Substitutions in an antibody Fv directed at the S4 domain of Arabidopsis SVR1

The binder covers a surface made mostly of loops, with short stretches of strand and the edge of a helix, on the S4 RNA-binding domain of SVR1, a putative chloroplast ribosomal large subunit pseudouridine synthase from Arabidopsis thaliana. All structures and outcomes described here are computational predictions of the interface, not measurements.

Target sequence: QRLSKVLAAAGVASRRTSEELIFDGKVTVNGILCNTPQTRVDPSRDIIYVNGNRIPKKLPPKVYFALNKP

Starting Fv: VH: EVQLVESGGGLVQPGGSLRLSCAASGFTVSTNLMNWVRQAPGKGLEWVGQIIQNPDSPTTHYAESVKGRFTISRDDSKNSLYLQMNSLKTEDTAVYYCAREEREGDEPSEYWGQGTTVTVSS VL: DIVMTQTPLSLSVTPGQPASISCKSSQSHNHPGTISSLNWVLQKPGQSPQRLIYEVSNRASGVPDRFSGSGSGTDFTLKISRVEAEDVGVYYCMQSSNLPTFGQGTKLEIK

Structure prediction before any mutation:
Amino acid sequence: QRLSKVLAAAGVASRRTSEELIFDGKVTVNGILCNTPQTRVDPSRDIIYVNGNRIPKKLPPKVYFALNKP
Amino acid sequence: EVQLVESGGGLVQPGGSLRLSCAASGFTVSTNLMNWVRQAPGKGLEWVGQIIQNPDSPTTHYAESVKGRFTISRDDSKNSLYLQMNSLKTEDTAVYYCAREEREGDEPSEYWGQGTTVTVSS
Amino acid sequence: DIVMTQTPLSLSVTPGQPASISCKSSQSHNHPGTISSLNWVLQKPGQSPQRLIYEVSNRASGVPDRFSGSGSGTDFTLKISRVEAEDVGVYYCMQSSNLPTFGQGTKLEIK
């Protein structure tokens, strides 16, 4: 899955703002800075940091709640 | 096994310069986030600065108290980190630690050296 | 800069009794959807600092389960359920979500 989409799904920022974070060198994947938003990652296996804060390996269980609230 | 060994501390007069070294083993300095942290006698810990690798070149950041006077660099062939300290002040007197912040494993880890002492005194 | 404020700055505890240290940050320091990089660090007398707690509440490897961390937003707490003589030292909270900053430290002594 694309890195920028993973950040957006985690609730870090909009997809566009997530691309800016990646371009600005604010994101590491497995300890290495990544500046390519389309890099494919597996959030269940890869260790991702945004501005020194780690992304949980399990995406929020409420992703469908946020999109489809009754 | 990860080890960090600081050296180059000593006595220096105000306005002087000193270069600290941090020799690393068990990991590659150029692909890790490296920090300098200091501790004045009888005082708490104070972050000094960091170096991290961007895809094109390393990026450094500094605490306001040292910005413009201190420079972090590294020598990849020696797997070593440096802190160049210029225009030293008595308030820079401290033990200086280098530290690695590891971010590639499931548990983030942190390694500190034993420190090297800098005394700025007339 | 994010200012980290610890209370108390000094704590004198009878062995076997609990201790609690508070840490407040001047502003929230984590992105939404991320895990806060709030750490607790112990410096025992004559030693280099060592991390006790990472990501608010996780014990670092080798740290006894009598140490626990909690909190969210700007308010964080370290608790020691039963203080032992080996727990003597200075405890720092530290955030590393932005440029790192430390609290002032809390000196723990045995009375």
């Amino acid at each position: 899955q694309r890195l920028s989409k993973v950040l957006a799904a985690a609730g870090v920022a909009s997809r566009r703002t997530s691309e800016e974070l990646i371009f600005d060198g604010k994101v590491t994947v497995n300890g290495i800075l990544c500046n390519t938003p389309q890099t494919r990652v597996d959030p269940s296996r890869d260790i991702i940091y945004v501005n020194g804060n780690r992304i949980p390996k399990k995406l929020p269980p409420k992703v469908y709640f946020a999109l489809n609230k009754p | 096994e990860v080890q960090l060994v600081e050296s180059g501390g000593g006595l220096v007069q105000p306005g002087g310069s000193l270069r600290l070294s941090c020799a690393a083993s068990g990991f590659t300095v150029s692909t890790n986030l490296m920090n300098w942290v200091r501790q004045a006698p009888g005082k708490g810990l104070e972050w000094v600065g960091q170096i991290i690798q961007n895809p094109d070149s390393p990026t450094t950041h500094y605490a306001e108290s040292v910005k413009g006077r201190f420079t972090i660099s590294r020598d990849d062939s020696k797997n070593s980190l440096y802190l160049q300290m210029n225009s030293l002040k008595t308030e820079d007197t401290a033990v200086y630690y280098c530290a690695r912040e590891e971010r590639e494993g499931d548990e983030p880890s942190e390694y500190w050296g034993q420190g090297t002492t800098v005394t700025v005194s007339s | 800069d994010i200012v980290m404020t610890q209370t108390p700055l000094s704590l004198s505890v009878t062995p076997g009794q609990p201790a609690s240290i508070s840490c407040k940050s001047s502003q929230s320091h984590n992105h939404p959807g991320t895990i806060s990089s709030l750490n607790w660090v112990l410096q025992k007398p004559g030693q280099s600092p060592q991390r006790l707690i990472y990501e608010v509440s996780n014990r670092a490897s080798g740290v006894p389960d009598r140490f626990s961390g909690s909190g969210s937003g700007t308010d964080f707490t370290l608790k020691i359920s039963r203080v032992e003589a080996e727990d003597v030292g200075v405890y720092y909270c530290m955030q590393s979500s932005n440029l790192p900053t430390f609290g002032q430290g809390t000196k723990l002594e045995i009375k």

Residues are numbered sequentially along each chain, not by an antibody scheme. In the starting design, heavy-chain CDR-H2 lies over target L33 and N35, while CDR-H3 reaches target N30, G31, Y49 and K57. The light chain follows the target loop from N51 to P56. Each design is built from and compared with the current lead, initially the starting Fv.

Design 1. Light-chain T34S shortens a CDR-L1 threonine that rests against target N53 and hydrogen-bonds to it. The design ranks far worse, and T34 is retained. The variant cannot be placed reliably on the target, so its contacts are unknown. Because serine keeps the hydroxyl, the result suggests that the threonine methyl group matters, either for packing or for orienting the hydrogen bond.

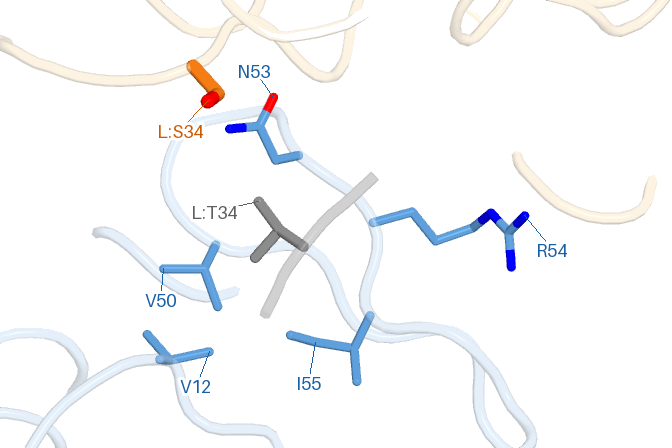
Light-chain T34S is overlaid on the earlier design's pose, with the old side chain in gray, the new one in orange and target V12, V50, N53, R54 and I55 in blue. These views use one predicted model apiece and draw its polar contacts as dashes; the text follows the consensus of the predictions, so the two can differ.

Design 2. Heavy-chain D106E is combined with light-chain G33Y. The aspartate, in CDR-H3, forms a salt bridge with target K57, and the glycine, in CDR-L1, grazes target A10, G11, I55 and P56. The pair underperforms severely in silico and is dropped. No dependable binding geometry emerges, and this design alone cannot separate the effects of the longer acid and the added ring.

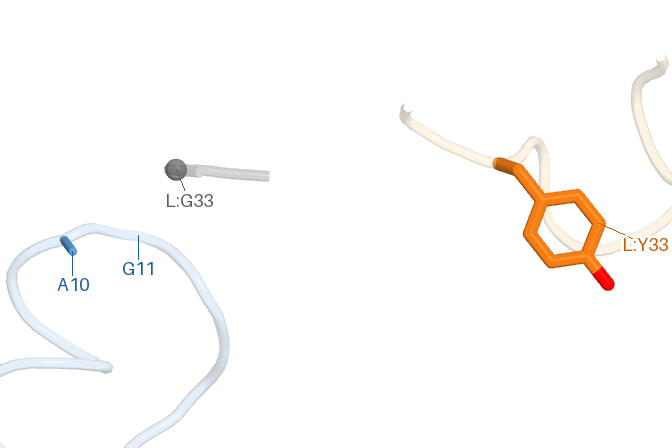
Light-chain G33Y is overlaid on the earlier pose beside target A10 and G11.

Design 3. Heavy-chain E104V replaces a CDR-H3 glutamate lying against target N30, and light-chain G33V replaces the glycine near target A10 and G11. The combination is computed to be strongly unfavorable, so the current lead stands. The arrangement of the complex is uncertain. A branched valine could restrict either loop, but neither substitution is isolated.

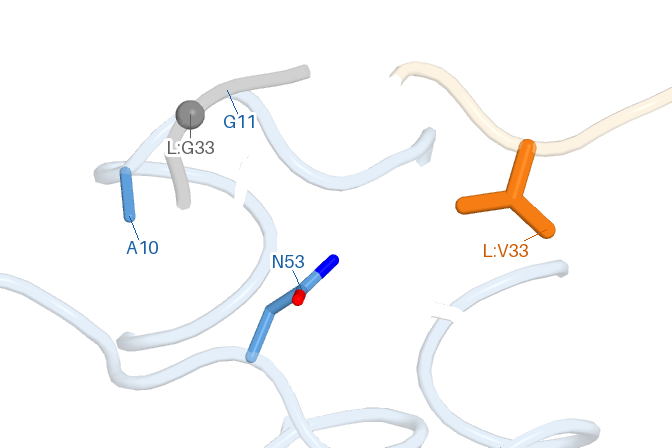
Light-chain G33V is overlaid on the earlier pose with target A10, G11 and N53.

Design 4. Heavy-chain R103E reverses the charge of a CDR-H3 residue that lies against target Y49 and shares a backbone hydrogen bond with target G31. It ranks far worse and is not kept. No reliable complex is predicted. Glutamate can offer the same backbone groups, so the likelier cause is the side chain, since a long, cationic arginine suits a tyrosine ring better than a short acid does.

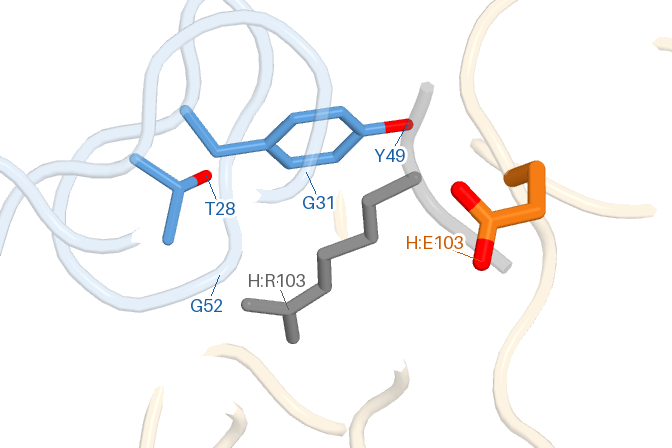
Heavy-chain R103E is overlaid on the earlier pose with target T28, G31, Y49 and G52.

Design 5. Heavy-chain N54K alters a CDR-H2 contact with target L33. It is paired with light-chain S37W, at a CDR-L1 serine that hydrogen-bonds to target N53 and to the backbone of target G52. The design underperforms by a wide margin in silico and is set aside. Its contacts cannot be assigned with confidence. Exchanging a small hydroxyl for a bulky indole plausibly disrupts the polar network, although the lysine may also contribute.

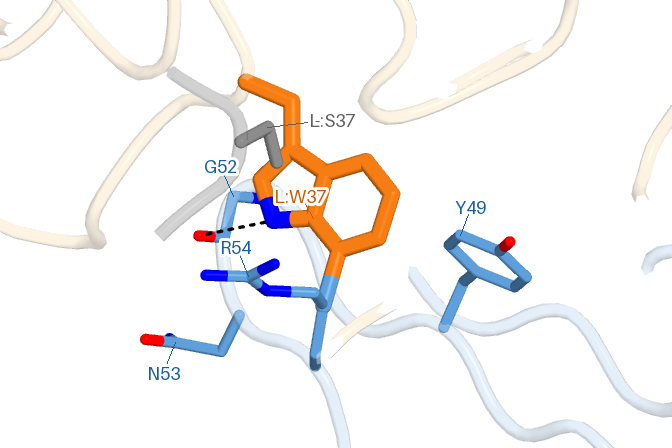
Light-chain S37W is shown with target Y49, G52, N53 and R54.

Design 6. Heavy-chain Q53S shortens a CDR-H2 glutamine that only brushes target L33. The substitution is computed to be favorable, and this design becomes the current lead. The serine sits against target I32 and forms a backbone-to-backbone hydrogen bond with target L33, while heavy-chain P55 loses its packing against target N35. The smaller side chain probably lets the two backbones approach closely enough to pair.

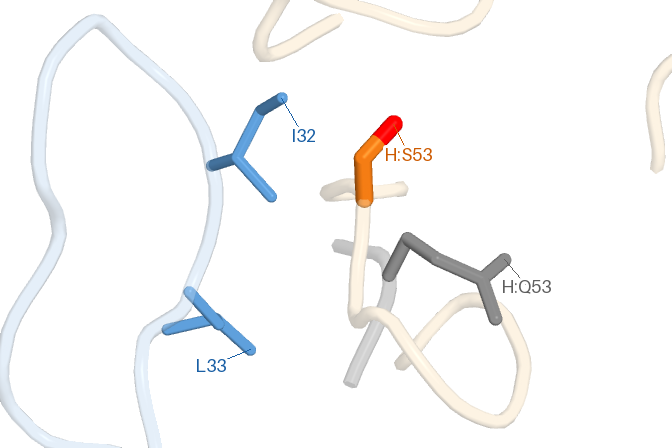
Heavy-chain Q53S is shown with target I32 and L33.

Design 7. Heavy-chain D106E, now on its own, lengthens the acid that pairs with target K57. It ranks far worse than the current lead, which keeps D106. The predicted placement is too uncertain to explain why so conservative a change costs so much. Preserving the charge is evidently not sufficient here.

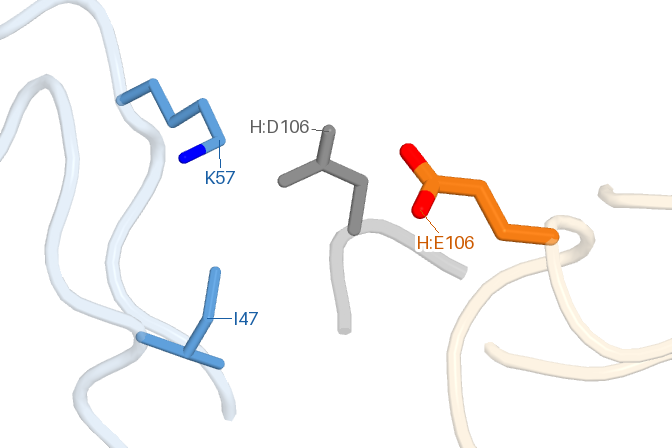
Heavy-chain D106E is overlaid on the earlier pose near target I47 and K57.

Design 8. Heavy-chain R103M changes the arginine resting on target Y49. Light-chain I35Y changes a CDR-L1 isoleucine that contacts target P56 and pairs its backbone with that of target R54. Together they are computed to be highly unfavorable, and neither is carried forward. No trustworthy pose is obtained. Loss of the guanidinium group, crowding by the tyrosine, or both could be responsible.

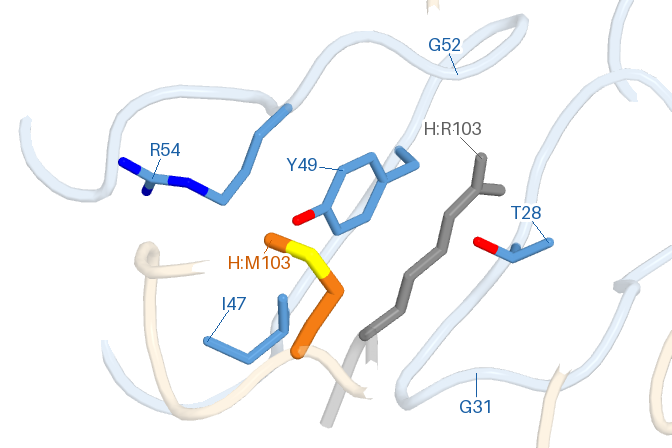
Heavy-chain R103M is overlaid on the earlier pose with target T28, G31, I47, Y49, G52 and R54.

Design 9. Light-chain G33E places an acid at the glycine that skims target A10, G11, I55 and P56. The design greatly underperforms in silico, and the glycine stays. The model gives no dependable interface. This largely nonpolar patch may leave little room for a side chain, or CDR-L1 may need a backbone conformation that glycine adopts most easily.

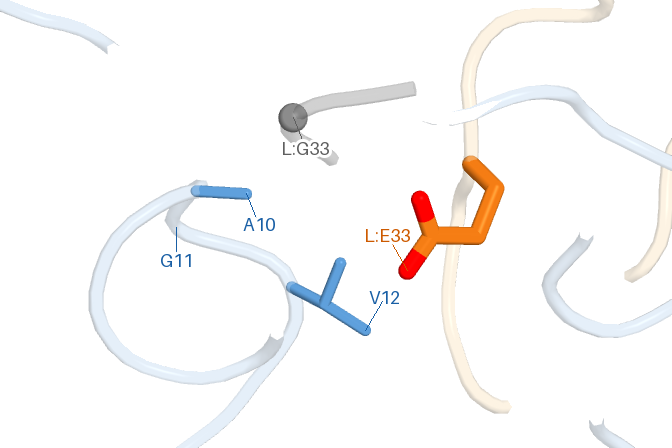
Light-chain G33E is overlaid on the earlier pose beside target A10, G11 and V12.

Design 10. Light-chain H29L replaces a CDR-L1 histidine whose backbone hydrogen-bonds to target N53. It ranks better and is adopted as the current lead. The leucine makes only marginal contact with target N53, without that bond, while heavy-chain R103 gains a hydrogen bond to target T28. The local contacts do not explain the gain, which may reflect how leucine supports its own loop.

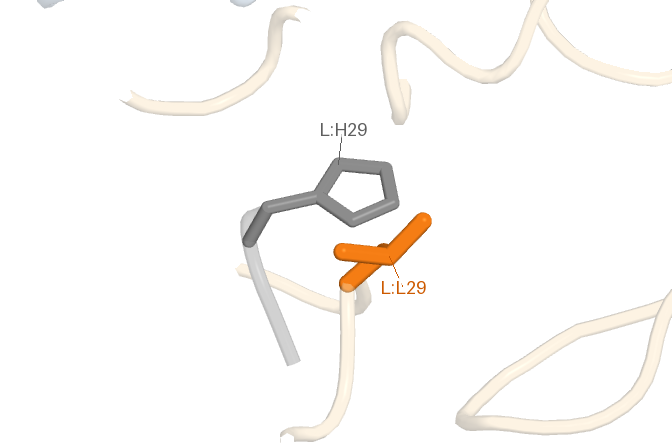
Light-chain H29L is shown with no target residue close enough to be drawn.

Design 11. Light-chain G33N puts a small, neutral amide at the glycine, which now lightly contacts target A10, G11, V12, I55 and P56. The computed effect is strongly unfavorable, leaving the current lead unchanged. The binding geometry is again unresolved. Taken with the glutamate, valine and tyrosine variants, this points to a limit on space or backbone shape more than on charge.

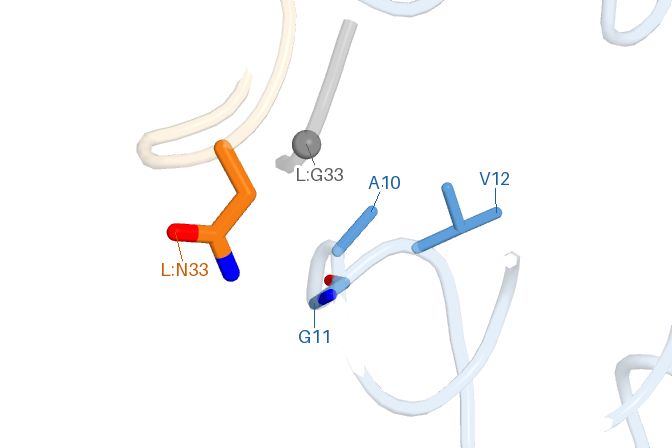
Light-chain G33N is overlaid on the earlier pose beside target A10, G11 and V12.

Design 12. Heavy-chain T59M lengthens a CDR-H2 residue that just reaches target L33. The design ranks about the same and is not carried forward. Methionine settles against target G25 and L33, but the added contact may be offset by the cost of ordering a flexible side chain.

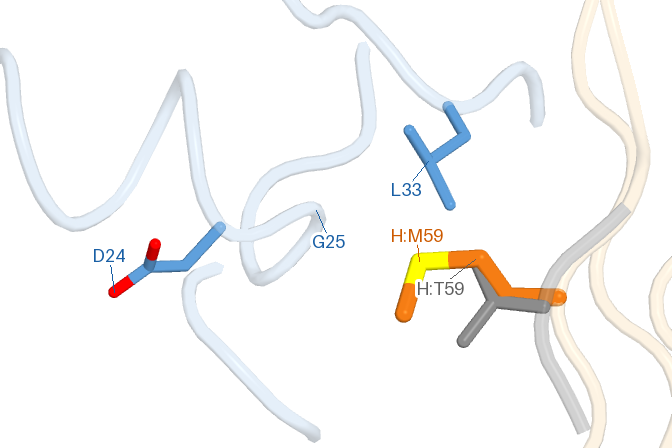
Heavy-chain T59M is shown with target D24, G25 and L33.

Design 13. Heavy-chain D106P removes the carboxylate that bridges to target K57. The substitution is computed to be roughly neutral, and the current lead is retained. Proline only grazes target I47, and heavy-chain R103 loses its hydrogen bond to target T28. The salt bridge therefore appears dispensable, so its disruption alone is unlikely to account for the D106E result.

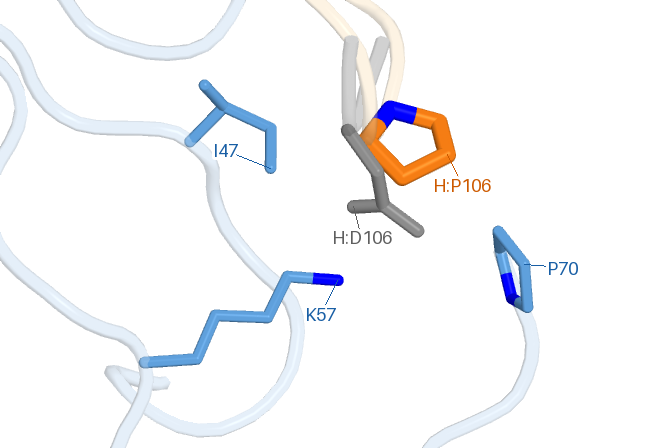
Heavy-chain D106P is shown with target I47, K57 and P70.

Design 14. Heavy-chain E104R reverses the charge of the residue lying against target N30. This design outperforms the current lead in silico and replaces it. Arginine keeps the same contact. Elsewhere, heavy-chain T59 closes onto target L33 and the backbone of light-chain L29 hydrogen-bonds to target N53, while the bond from heavy-chain R103 to target T28 is lost. These scattered changes suggest a small resettling of the interface but do not directly explain the preference for arginine.

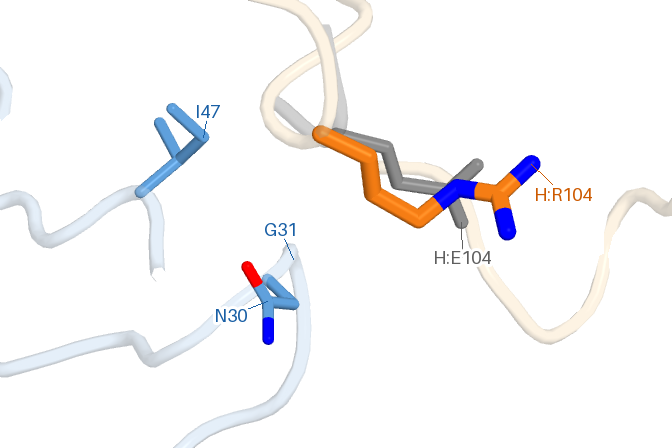
Heavy-chain E104R is shown with target N30, G31 and I47.

Design 15. Heavy-chain N54G and G105S are introduced together. The asparagine contacts target L33 and hydrogen-bonds to target N35, and the glycine, in CDR-H3, brushes target I47. The pair ranks better, and both enter the current lead. The new residues make only light contact, G54 with target I32 and L33, and S105 with target I47 and R54. Nearby, heavy-chain R103 regains its backbone hydrogen bond with target G31, heavy-chain R104 bonds to the backbone of target N30, and heavy-chain D106 adds packing against target K57. The benefit is probably indirect, through loop positioning, and cannot be assigned to either substitution.

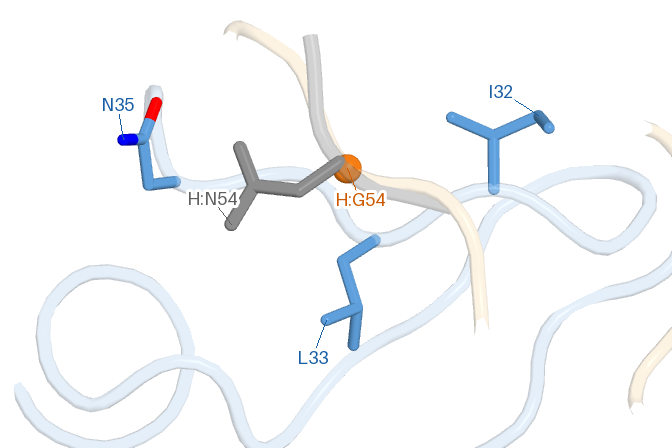
Heavy-chain N54G is shown with target I32, L33 and N35.

Design 16. Heavy-chain D106F replaces the aspartate paired with target K57, and light-chain S36P replaces a CDR-L1 serine in slight contact with target N53. The combination is computed to be favorable and becomes the current lead. Phenylalanine nestles among target S44, R45, I47, R54 and K57, whereas proline remains as peripheral as the serine was. Ring packing against the isoleucine and the aliphatic stems of the basic residues plausibly outweighs the lost salt bridge, although stiffening of CDR-L1 by proline could also contribute.

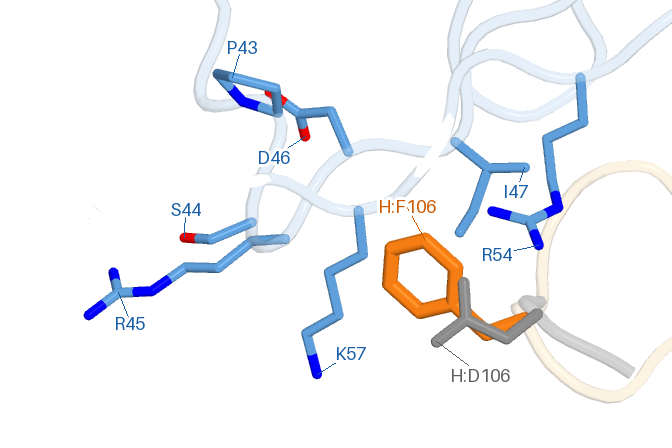
Heavy-chain D106F is shown with target P43, S44, R45, D46, I47, R54 and K57.

Design 17. Light-chain S96R enlarges a CDR-L3 serine that only skims target G52. It performs about equally in silico, so S96 stays. Arginine makes the same faint contact, suggesting that its added length and charge find no partner on the target.

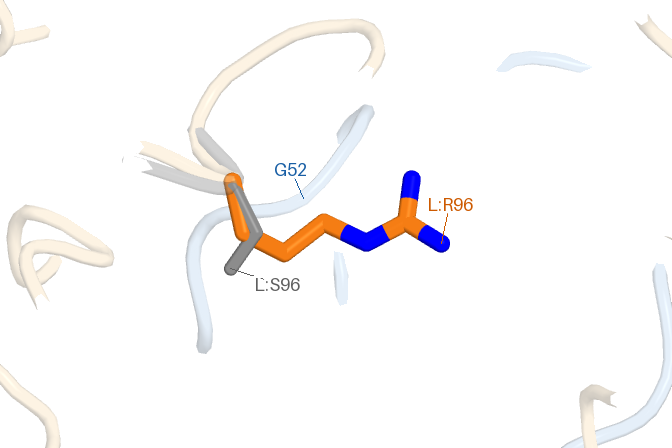
Light-chain S96R is shown with target G52.

Design 18. Light-chain S97I replaces a CDR-L3 serine that hydrogen-bonds to target N53 and pairs its backbone with that of target G52. The design ranks worse and is not kept. Isoleucine lies against target N53 but makes neither bond. Light-chain N98 gains a backbone hydrogen bond with target N51, while heavy-chain R103 loses its bond to that residue's backbone. Nonpolar contact seems a poor substitute for hydrogen bonding at this polar turn.

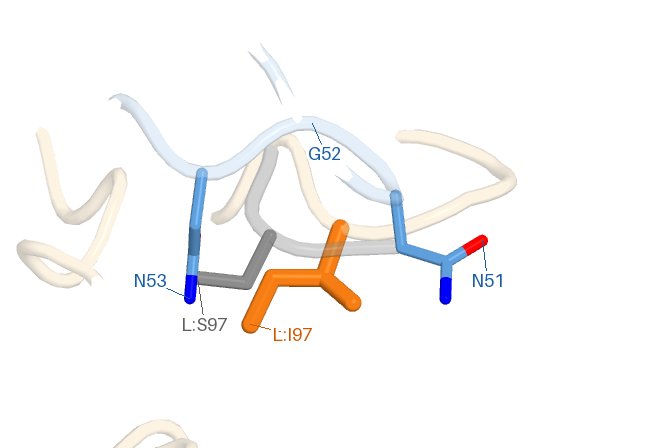
Light-chain S97I is shown with target N51, G52 and N53.

Design 16 is the best of the series. It ranks far better than the starting Fv, and its interface is predicted with confidence. It carries heavy-chain Q53S, N54G, E104R, G105S and D106F, together with light-chain H29L and S36P.

Final Fv: VH: EVQLVESGGGLVQPGGSLRLSCAASGFTVSTNLMNWVRQAPGKGLEWVGQIISGPDSPTTHYAESVKGRFTISRDDSKNSLYLQMNSLKTEDTAVYYCAREERRSFEPSEYWGQGTTVTVSS VL: DIVMTQTPLSLSVTPGQPASISCKSSQSLNHPGTIPSLNWVLQKPGQSPQRLIYEVSNRASGVPDRFSGSGSGTDFTLKISRVEAEDVGVYYCMQSSNLPTFGQGTKLEIK

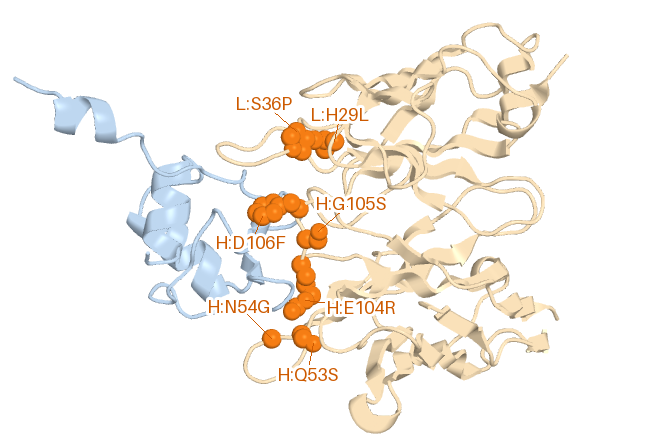
The whole final complex is shown with the target in pale blue, the binder in pale orange and the side chains that differ from the start as orange spheres.

Along the target loop from G52 to P56, the predictions favor compact hydrogen-bonding residues. Light-chain T34, S37 and S97 all bond to target N53, with threonine strongly preferred to serine at position 34. Beside them, light-chain I35 supplies backbone pairing with target R54 and nonpolar contact with target P56, and light-chain E55 supplies an acid for target R54. Light-chain position 33 is best left as glycine, and leucine is preferred to histidine at position 29.

In the heavy chain, the predictions favor a small residue at position 53, whose backbone pairs with target L33 while heavy-chain I52, P55 and T59 gather around that leucine. They favor arginine at position 103, against target Y49, and at position 104, against target N30. An aromatic ring at position 106 fits the patch around target I47, although it is tested only alongside light-chain S36P. The changes to avoid are a side chain at light-chain 33, serine at light-chain 34, glutamate at heavy-chain 103 or 106, and bulky hydrophobic replacements for light-chain S97 and probably S37.